# Designing a minibinder against a YkoP-like protein

The target is a YkoP-like domain-containing protein from Paenibacillus.

Target sequence: MWLAWEKLFIKLFHIKAIDDQNTLLRIRVREYKNNQPIQFIDGDEIRKGDLIAELHLDNKLLFKLGMESRSTVHLTVQLIRRTEQLLPKILQMILTHPQFKDVKGLYGITMIYRGTKQLGFTVLDMPSGVFSFFTSLYLRLLMYVIHPSGKERLKSKSDLLIPKIIAISKRELMNRYIA

Starting binder, 94 residues: MLKVNIYALRKLNKMGYYLVKIYRFYDDGSLQDYVEIHLAKSLKEAKKIAKKVVDKYIKKADIVVLIVDKNGKEYYFEFGKNGDNEETLRKLLS

The two are predicted to dock like this:
Amino acid sequence: MWLAWEKLFIKLFHIKAIDDQNTLLRIRVREYKNNQPIQFIDGDEIRKGDLIAELHLDNKLLFKLGMESRSTVHLTVQLIRRTEQLLPKILQMILTHPQFKDVKGLYGITMIYRGTKQLGFTVLDMPSGVFSFFTSLYLRLLMYVIHPSGKERLKSKSDLLIPKIIAISKRELMNRYIA
Amino acid sequence: MLKVNIYALRKLNKMGYYLVKIYRFYDDGSLQDYVEIHLAKSLKEAKKIAKKVVDKYIKKADIVVLIVDKNGKEYYFEFGKNGDNEETLRKLLS
């Protein structure tokens, strides 16, 4: 009894690799904890207590891509393309693994949120408060380290470096990425 | 209002169609929300489509053209709204 519960709990909170060759994103299943629900155009919502697959960027790969990129534009296209390649695989994991069956959608925090709408994501403002401030500061510093023009971006376009919530419902994932 | 199914596009790509993806950027360097995707039966047709779309938008936005063949080989072209695009246009049209 204890072993089955703890194994499921550990698997739910472990960050899972999606693809061996494209390591850009990892996922972690957790409960959505914001009091403000996420509302999707399709009518679905994610409420406090619902399960989400939280997206985590691989900092090592981001640093590598930042060093190899010819420009901010080149890096942005690489990130969007690599994300697009992973979404069908994430959907397959959600549809085929019992521990993911109750996941309502994907959730992430990113400063490169504008391009994600073309992949089906909804973009939301971060909740106000101290946590949002620290998250925003951390992501700005990460972008400064890994992006070739990070200094210029932070100094001249700082309002565009504010991270936002990106989310996509399971239904929208199915509409766009199901085989 | 129709949603693009990425898996369907990948199947067409593997059948031999070229994907021509057009990414447009705002002046602040952020990616615009919609990507324009075209299908072509050959690289020559893909380049012709790309040139036509580039001509439409080049004075309005920074543009990336990504052409993907059936083997996953990618042809990348970056056009600056205010940049010198002569070499990039030559490579696109070659």

All structures and binding outcomes here were computed, and none has been tested by experiment.

1. The first step combined N5F and I6R. The binder's Asn5 had hydrogen-bonded to the backbone of target Ile178, while Ile6, in the first helix, lay against target Glu84 and Tyr177. By the model, the variant was less likely to bind, and it was dropped. It could not be placed reliably on the target. Phenylalanine cannot make asparagine's hydrogen bond, and arginine puts a charge where a hydrophobic group was, so either may have contributed.

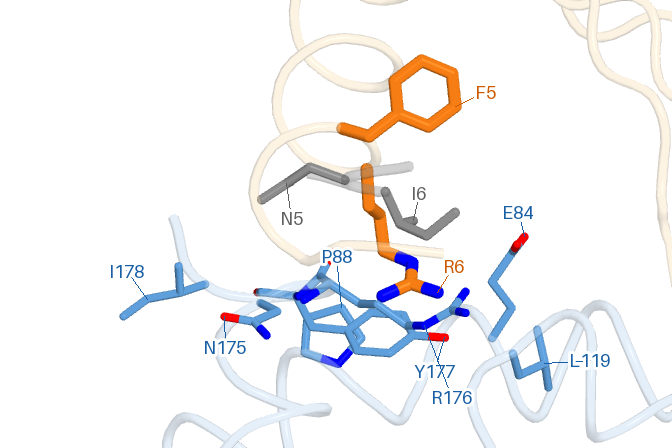
I6R and N5F laid onto the earlier pose near target Glu84, Tyr177 and Ile178, with old side chains gray, new ones orange and target residues blue. Here and below, any dashes link polar atoms that lie close in one sampled model; the text follows the consensus of the predictions, so the two can differ.

2. Next came N5R and E78Y. Besides the Asn5 bond, this touched the binder's Glu78, a fourth-strand residue that hydrogen-bonded to target Ser71 and rested on Val73. The pair was predicted to be harmful, so the starting design remained the parent sequence. Again, no dependable binding position emerged. Both replacements were larger and may have been unable to reproduce the original polar contacts.

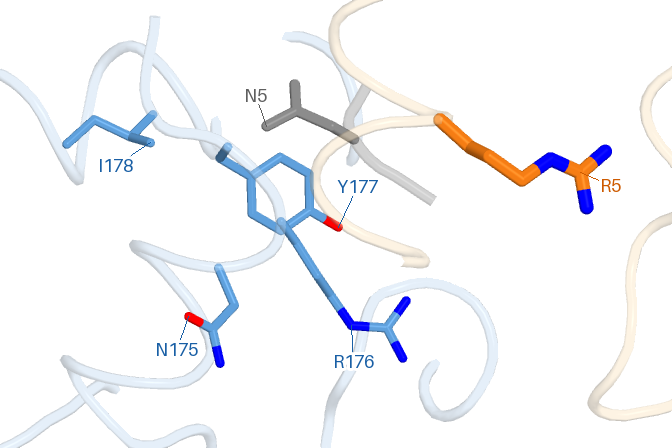
N5R laid onto the earlier pose, beside target Asn175, Arg176, Tyr177 and Ile178.

3. Q32L and V64A altered the binder's second and third strands. Gln32 had made a backbone hydrogen bond with target Gln118, and Val64 had leaned on target Val77. This variant was more likely to bind, by the model, and became the parent sequence. Yet Leu32 only grazed Gln118, Ala64 only grazed Val73 and Val77, and the binder's Leu31 and Asp33 lost some packing. The contacts did not explain the gain.

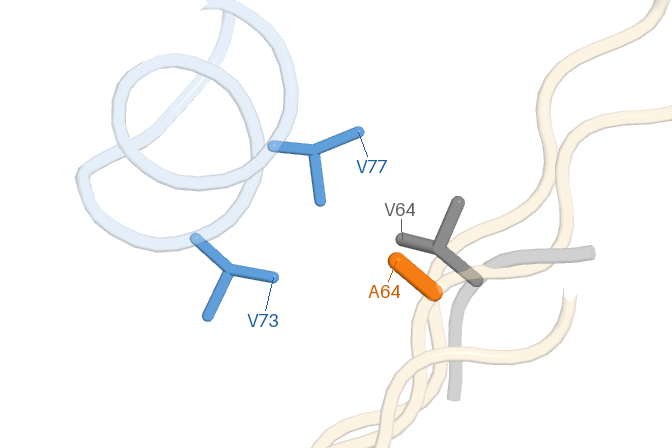
V64A beside target Val73 and Val77.

4. K3R and L66M followed. The binder's Lys3 sat in a loop, just brushing target Asn175 and Arg176, and Leu66 pressed against target Arg81 from the third strand. The changes were predicted to be harmless but no help, and were not kept. Arg3 formed a salt bridge with target Glu172, whereas Met66 made only light contact with Gln78 and Arg81. A small gain and a small loss may have cancelled.

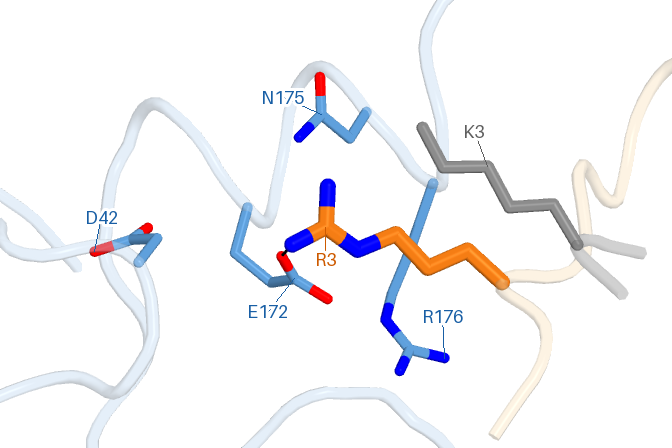
K3R with target Asp42, Glu172, Asn175 and Arg176.

5. K21I and F25Y both fell in the binder's first strand. Lys21 had formed a salt bridge with target Glu84, and Phe25 had covered target Val73, Thr76, Val77 and Arg114. The model rated the variant about as likely to bind as the parent sequence, which stayed. The binder shifted, leaving Ile21 skimming Arg81 and Tyr25 packed only against Val73. New contacts, including a hydrogen bond from binder Tyr34 to target Glu84, may have compensated.

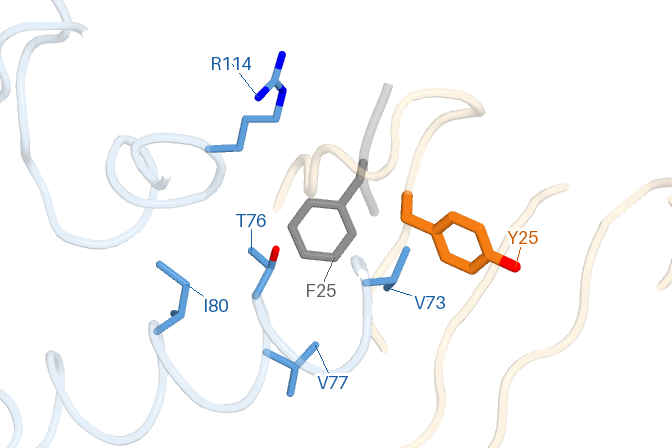
F25Y among target Val73, Thr76, Val77, Ile80 and Arg114.

6. This step paired L32F with E78Y. The binder's Leu32 had been at the fringe of target Gln118, while Glu78 still held target Ser71 and Val73. The variant was far less likely to bind, by the model, and was discarded. As in step 2, which also contained E78Y, it had no reliable placement. That cast suspicion on replacing the glutamate, although the change was never tested alone.

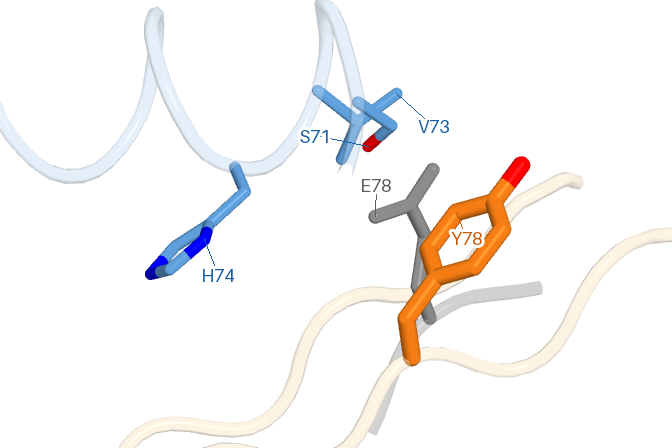
E78Y beside target Ser71, Val73 and His74.

7. L32F returned alongside D33N. Next to the lightly engaged Leu32, the binder's Asp33 had made a salt bridge with target Arg114 and a backbone hydrogen bond with Gln118. Together the changes were predicted to be harmful, and neither was kept. Phe32 settled against Arg114, but Asn33 only brushed Thr76, Arg114 and Gly115. Asparagine has roughly aspartate's shape without its charge, so the lost salt bridge was a plausible cause.

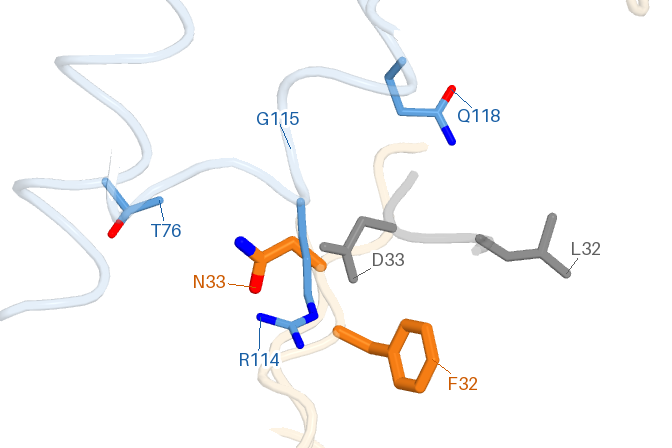
D33N and L32F near target Thr76, Arg114, Gly115 and Gln118.

8. F25M and E74D replaced the binder's ring over target Val73, Thr76, Val77 and Arg114, and shortened the fourth-strand acid paired with target Arg81. By the model, binding became less likely, and the parent sequence stood. Asp74 kept the salt bridge and added a hydrogen bond to target Gln78, but the binder moved and Met25 packed only on Val73. Thinner coverage may have mattered, though Tyr25 had lost the same contacts in step 5 without a net penalty.

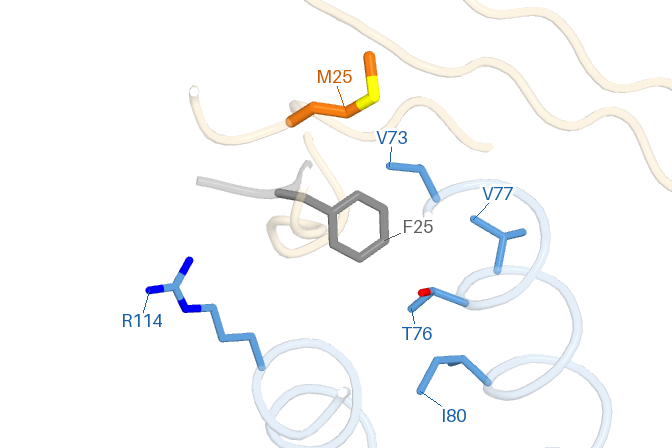
F25M among target Val73, Thr76, Val77, Ile80 and Arg114.

9. I6Q and Y26D came next. The binder's Ile6 now lay only loosely near target Glu84 and Pro88, and Tyr26 made a backbone hydrogen bond with target Arg114. The predicted effect was neutral, so the pair was set aside. Gln6 hydrogen-bonded to Glu84 and rested on Tyr177, while Asp26 hardly reached Arg114 despite its complementary charge. The exchange of contacts appeared roughly even.

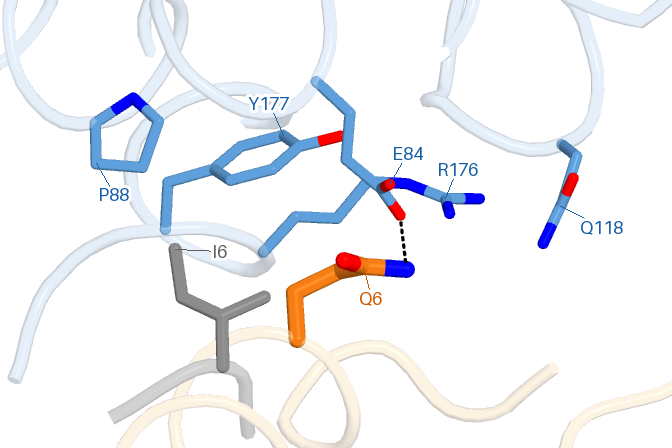
I6Q with target Glu84, Pro88, Arg176 and Tyr177.

10. L32P and L66D replaced binder leucines, the first near target Gln118 and the second against Arg81. The model judged this variant less likely to bind, and it was dropped. Pro32 met target Thr76, and Asp66 lay against Val77 without forming a salt bridge to Arg81. The binder's Phe25 also lost its hold on Thr76 and Val77. Proline tends to disrupt strands, and a charge suits a valine surface poorly, so both were plausible culprits.

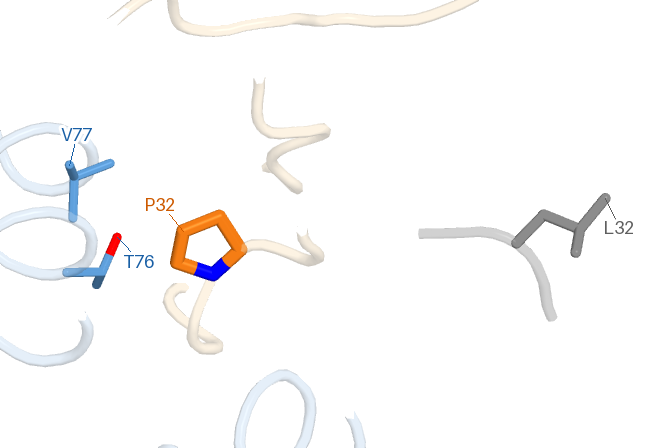
L32P near target Thr76 and Val77, with the old binder laid onto the new pose.

11. I6G and S30I changed lightly engaged binder positions: Ile6 near target Glu84 and Pro88, and Ser30, in the second strand, near target Lys117. The pair was predicted to be very helpful and became the parent sequence. The binder shifted, and Ile30 nestled against target Leu154, Lys157 and Leu161. Gly6 only grazed Arg176, but the binder's Arg10 gained hydrogen bonds to the backbone of target Arg176 and Ile178, and lay against Tyr177. Isoleucine probably supplied hydrophobic contact that serine could not, while glycine may have let the helix reseat. Their contributions were not separated.

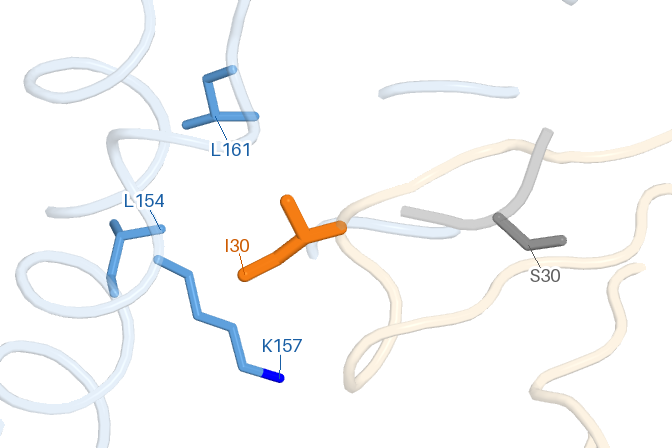
S30I with target Leu154, Lys157 and Leu161, with the old binder laid onto the new pose.

12. K11L and G72D involved the binder's Lys11, which brushed target Ala179 from the first helix, and Gly72, which brushed Arg81 from the fourth strand. The changes were predicted to be harmless, with no benefit, and were left behind. Leu11 had no lasting target contact. Asp72 formed a salt bridge with Arg81, but the bridge between binder Asp28 and target Arg153 disappeared, perhaps offsetting it.

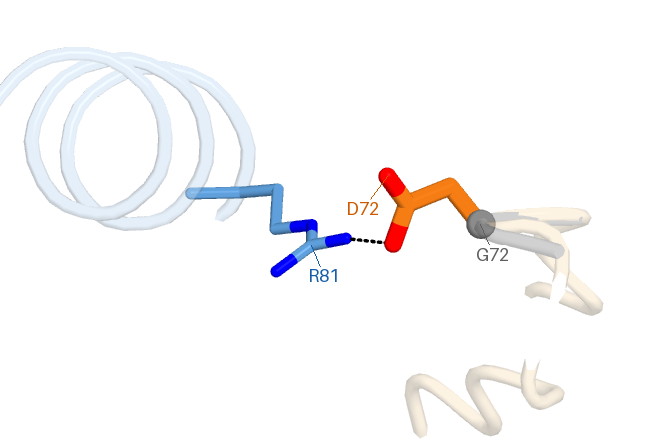
G72D beside target Arg81.

13. K11L was then combined with R10H. Unlike the peripheral Lys11, the binder's Arg10 had hydrogen-bonded along the backbone of target Arg176, Tyr177 and Ile178. The resulting design was less likely to bind, by the model, and was not kept. Neither new residue held a consistent target contact. Histidine is shorter and usually uncharged, so it probably could not reach and bond to that backbone as arginine had.

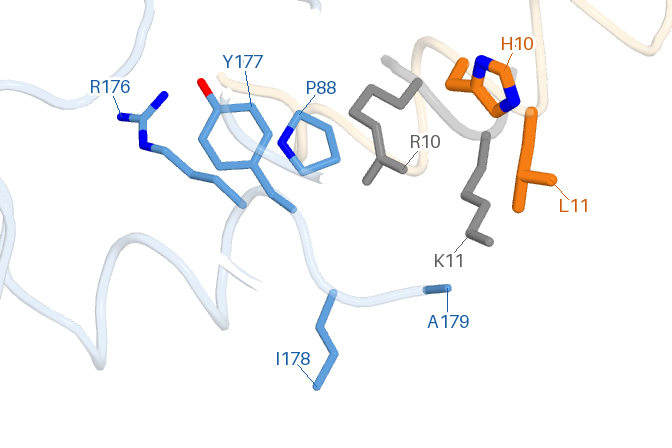
R10H and K11L near target Arg176, Tyr177, Ile178 and Ala179.

14. L66I and V68W altered third-strand binder residues that both rested on target Arg81. The prediction was that this pair was very harmful, and the parent sequence stayed. Ile66 maintained its contact, but Trp68 scarcely met Arg81. Hydrogen bonds from binder Arg10 to target Arg176 and from binder Gly29 to target Thr72 were lost. The bulky tryptophan may have unsettled the wider fit, though isoleucine's different branching could also have contributed.

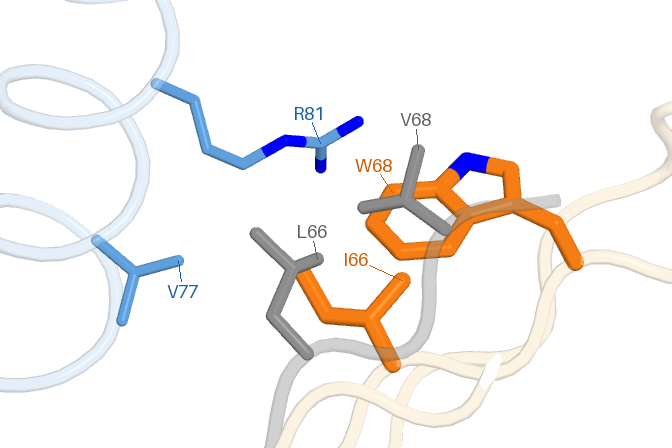
L66I and V68W beside target Val77 and Arg81.

15. R10H and G72D were tried together, replacing the binder arginine that held the backbone of target Arg176 to Ile178 and the glycine near target Arg81. By the model, the chance of binding was about unchanged, and the variant was not adopted. His10 only skimmed Arg176, while Asp72 again paired with Arg81. Comparison with step 13 suggested that this bridge could make up for losing Arg10, although the absence of K11L might also have mattered.

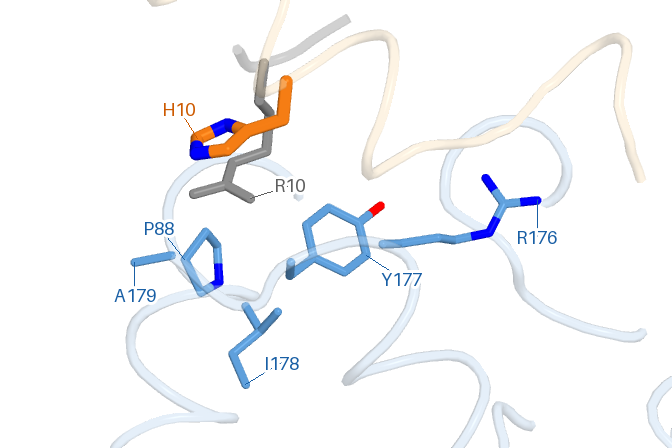
R10H near target Arg176, Tyr177, Ile178 and Ala179.

16. Y23F and E74D concerned the binder's first-strand Tyr23, lying on target Val77 and Ile80, and Glu74, paired with target Arg81. Both together were predicted to be harmless, without improving on the parent sequence, which was retained. Phe23 kept the same packing and Asp74 kept the salt bridge. The tyrosine hydroxyl therefore seemed dispensable, and the tolerance of E74D here pointed toward F25M as the likelier problem in step 8.

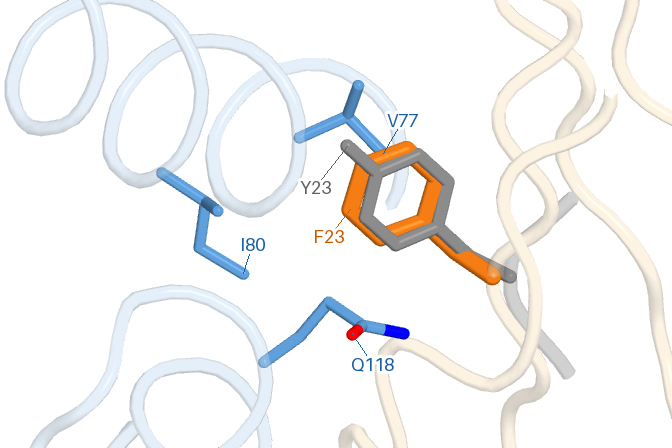
Y23F with target Val77, Ile80 and Gln118.

17. K11L was paired with L32D. The binder's Lys11 had brushed target Ala179, and Leu32 now sat loosely among target Thr76, Ile80, Arg114 and Gly115. This design was less likely to bind, by the model, and was dropped. Neither replacement stayed in contact with the target, and the neighboring binder residues Asp28, Gly29 and Ile30 lost interactions with target Arg153, Thr72 and Lys157, respectively. Since K11L had been tolerated in step 12, the aspartate was the likelier cause, perhaps by disturbing the strand and its adjoining loop.

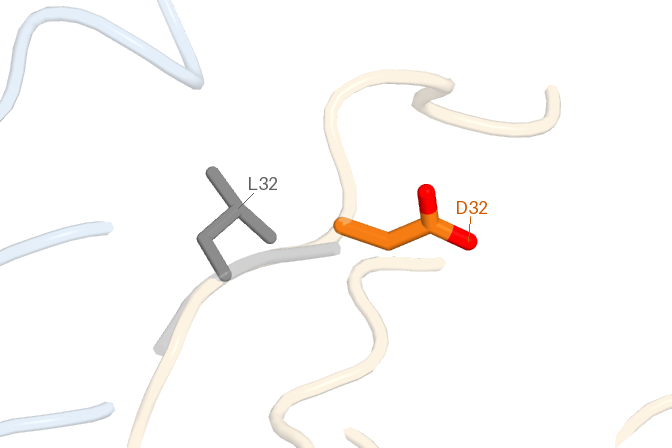
L32D, with the old binder laid onto the new pose and no target residue close enough to be drawn.

The best design overall came from step 11 and carried I6G, S30I, Q32L and V64A. By the model, it was far more likely to bind than the starting design, and its interface was predicted with confidence.

Final binder: MLKVNGYALRKLNKMGYYLVKIYRFYDDGILLDYVEIHLAKSLKEAKKIAKKVVDKYIKKADIAVLIVDKNGKEYYFEFGKNGDNEETLRKLLS

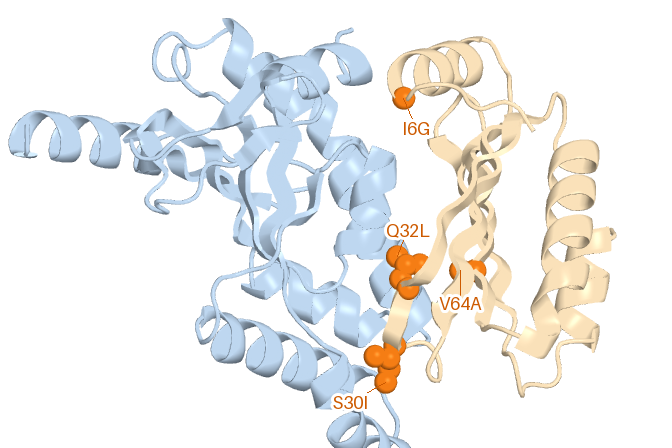
The whole final complex, with the target pale blue, the binder pale orange and the side chains that differ from the start as orange spheres.

For this target, the predictions favored hydrophobic coverage in two places. Aromatic rings at binder positions 23 and 25 covered target Val73, Thr76, Val77 and Ile80, with tyrosine or phenylalanine tolerated at either. Isoleucine at binder position 30 met target Leu154, Lys157 and Leu161, and arrived together with Gly6 in the largest predicted gain.

Around these patches, the favored design set acids against the target's basic residues: binder Asp28 with Arg153 and Lys157, Asp33 with Arg114, and glutamate or aspartate at 74 with Arg81. Binder Lys21 paired with target Glu84, Glu78 hydrogen-bonded to target Ser71, and the long side chain of Arg10 reached the target backbone from Arg176 to Ile178. Medium-sized aliphatic residues at binder positions 66 and 68 lay against target Arg81.

The predictions disfavored variants with tryptophan at binder position 68, tyrosine at 78, phenylalanine or arginine at 5, asparagine at 33, aspartate at 66, or phenylalanine, proline or aspartate at 32. Each was tested alongside another change, so these remain cautions about likely causes. Adding a salt bridge while giving up contacts elsewhere brought no predicted gain.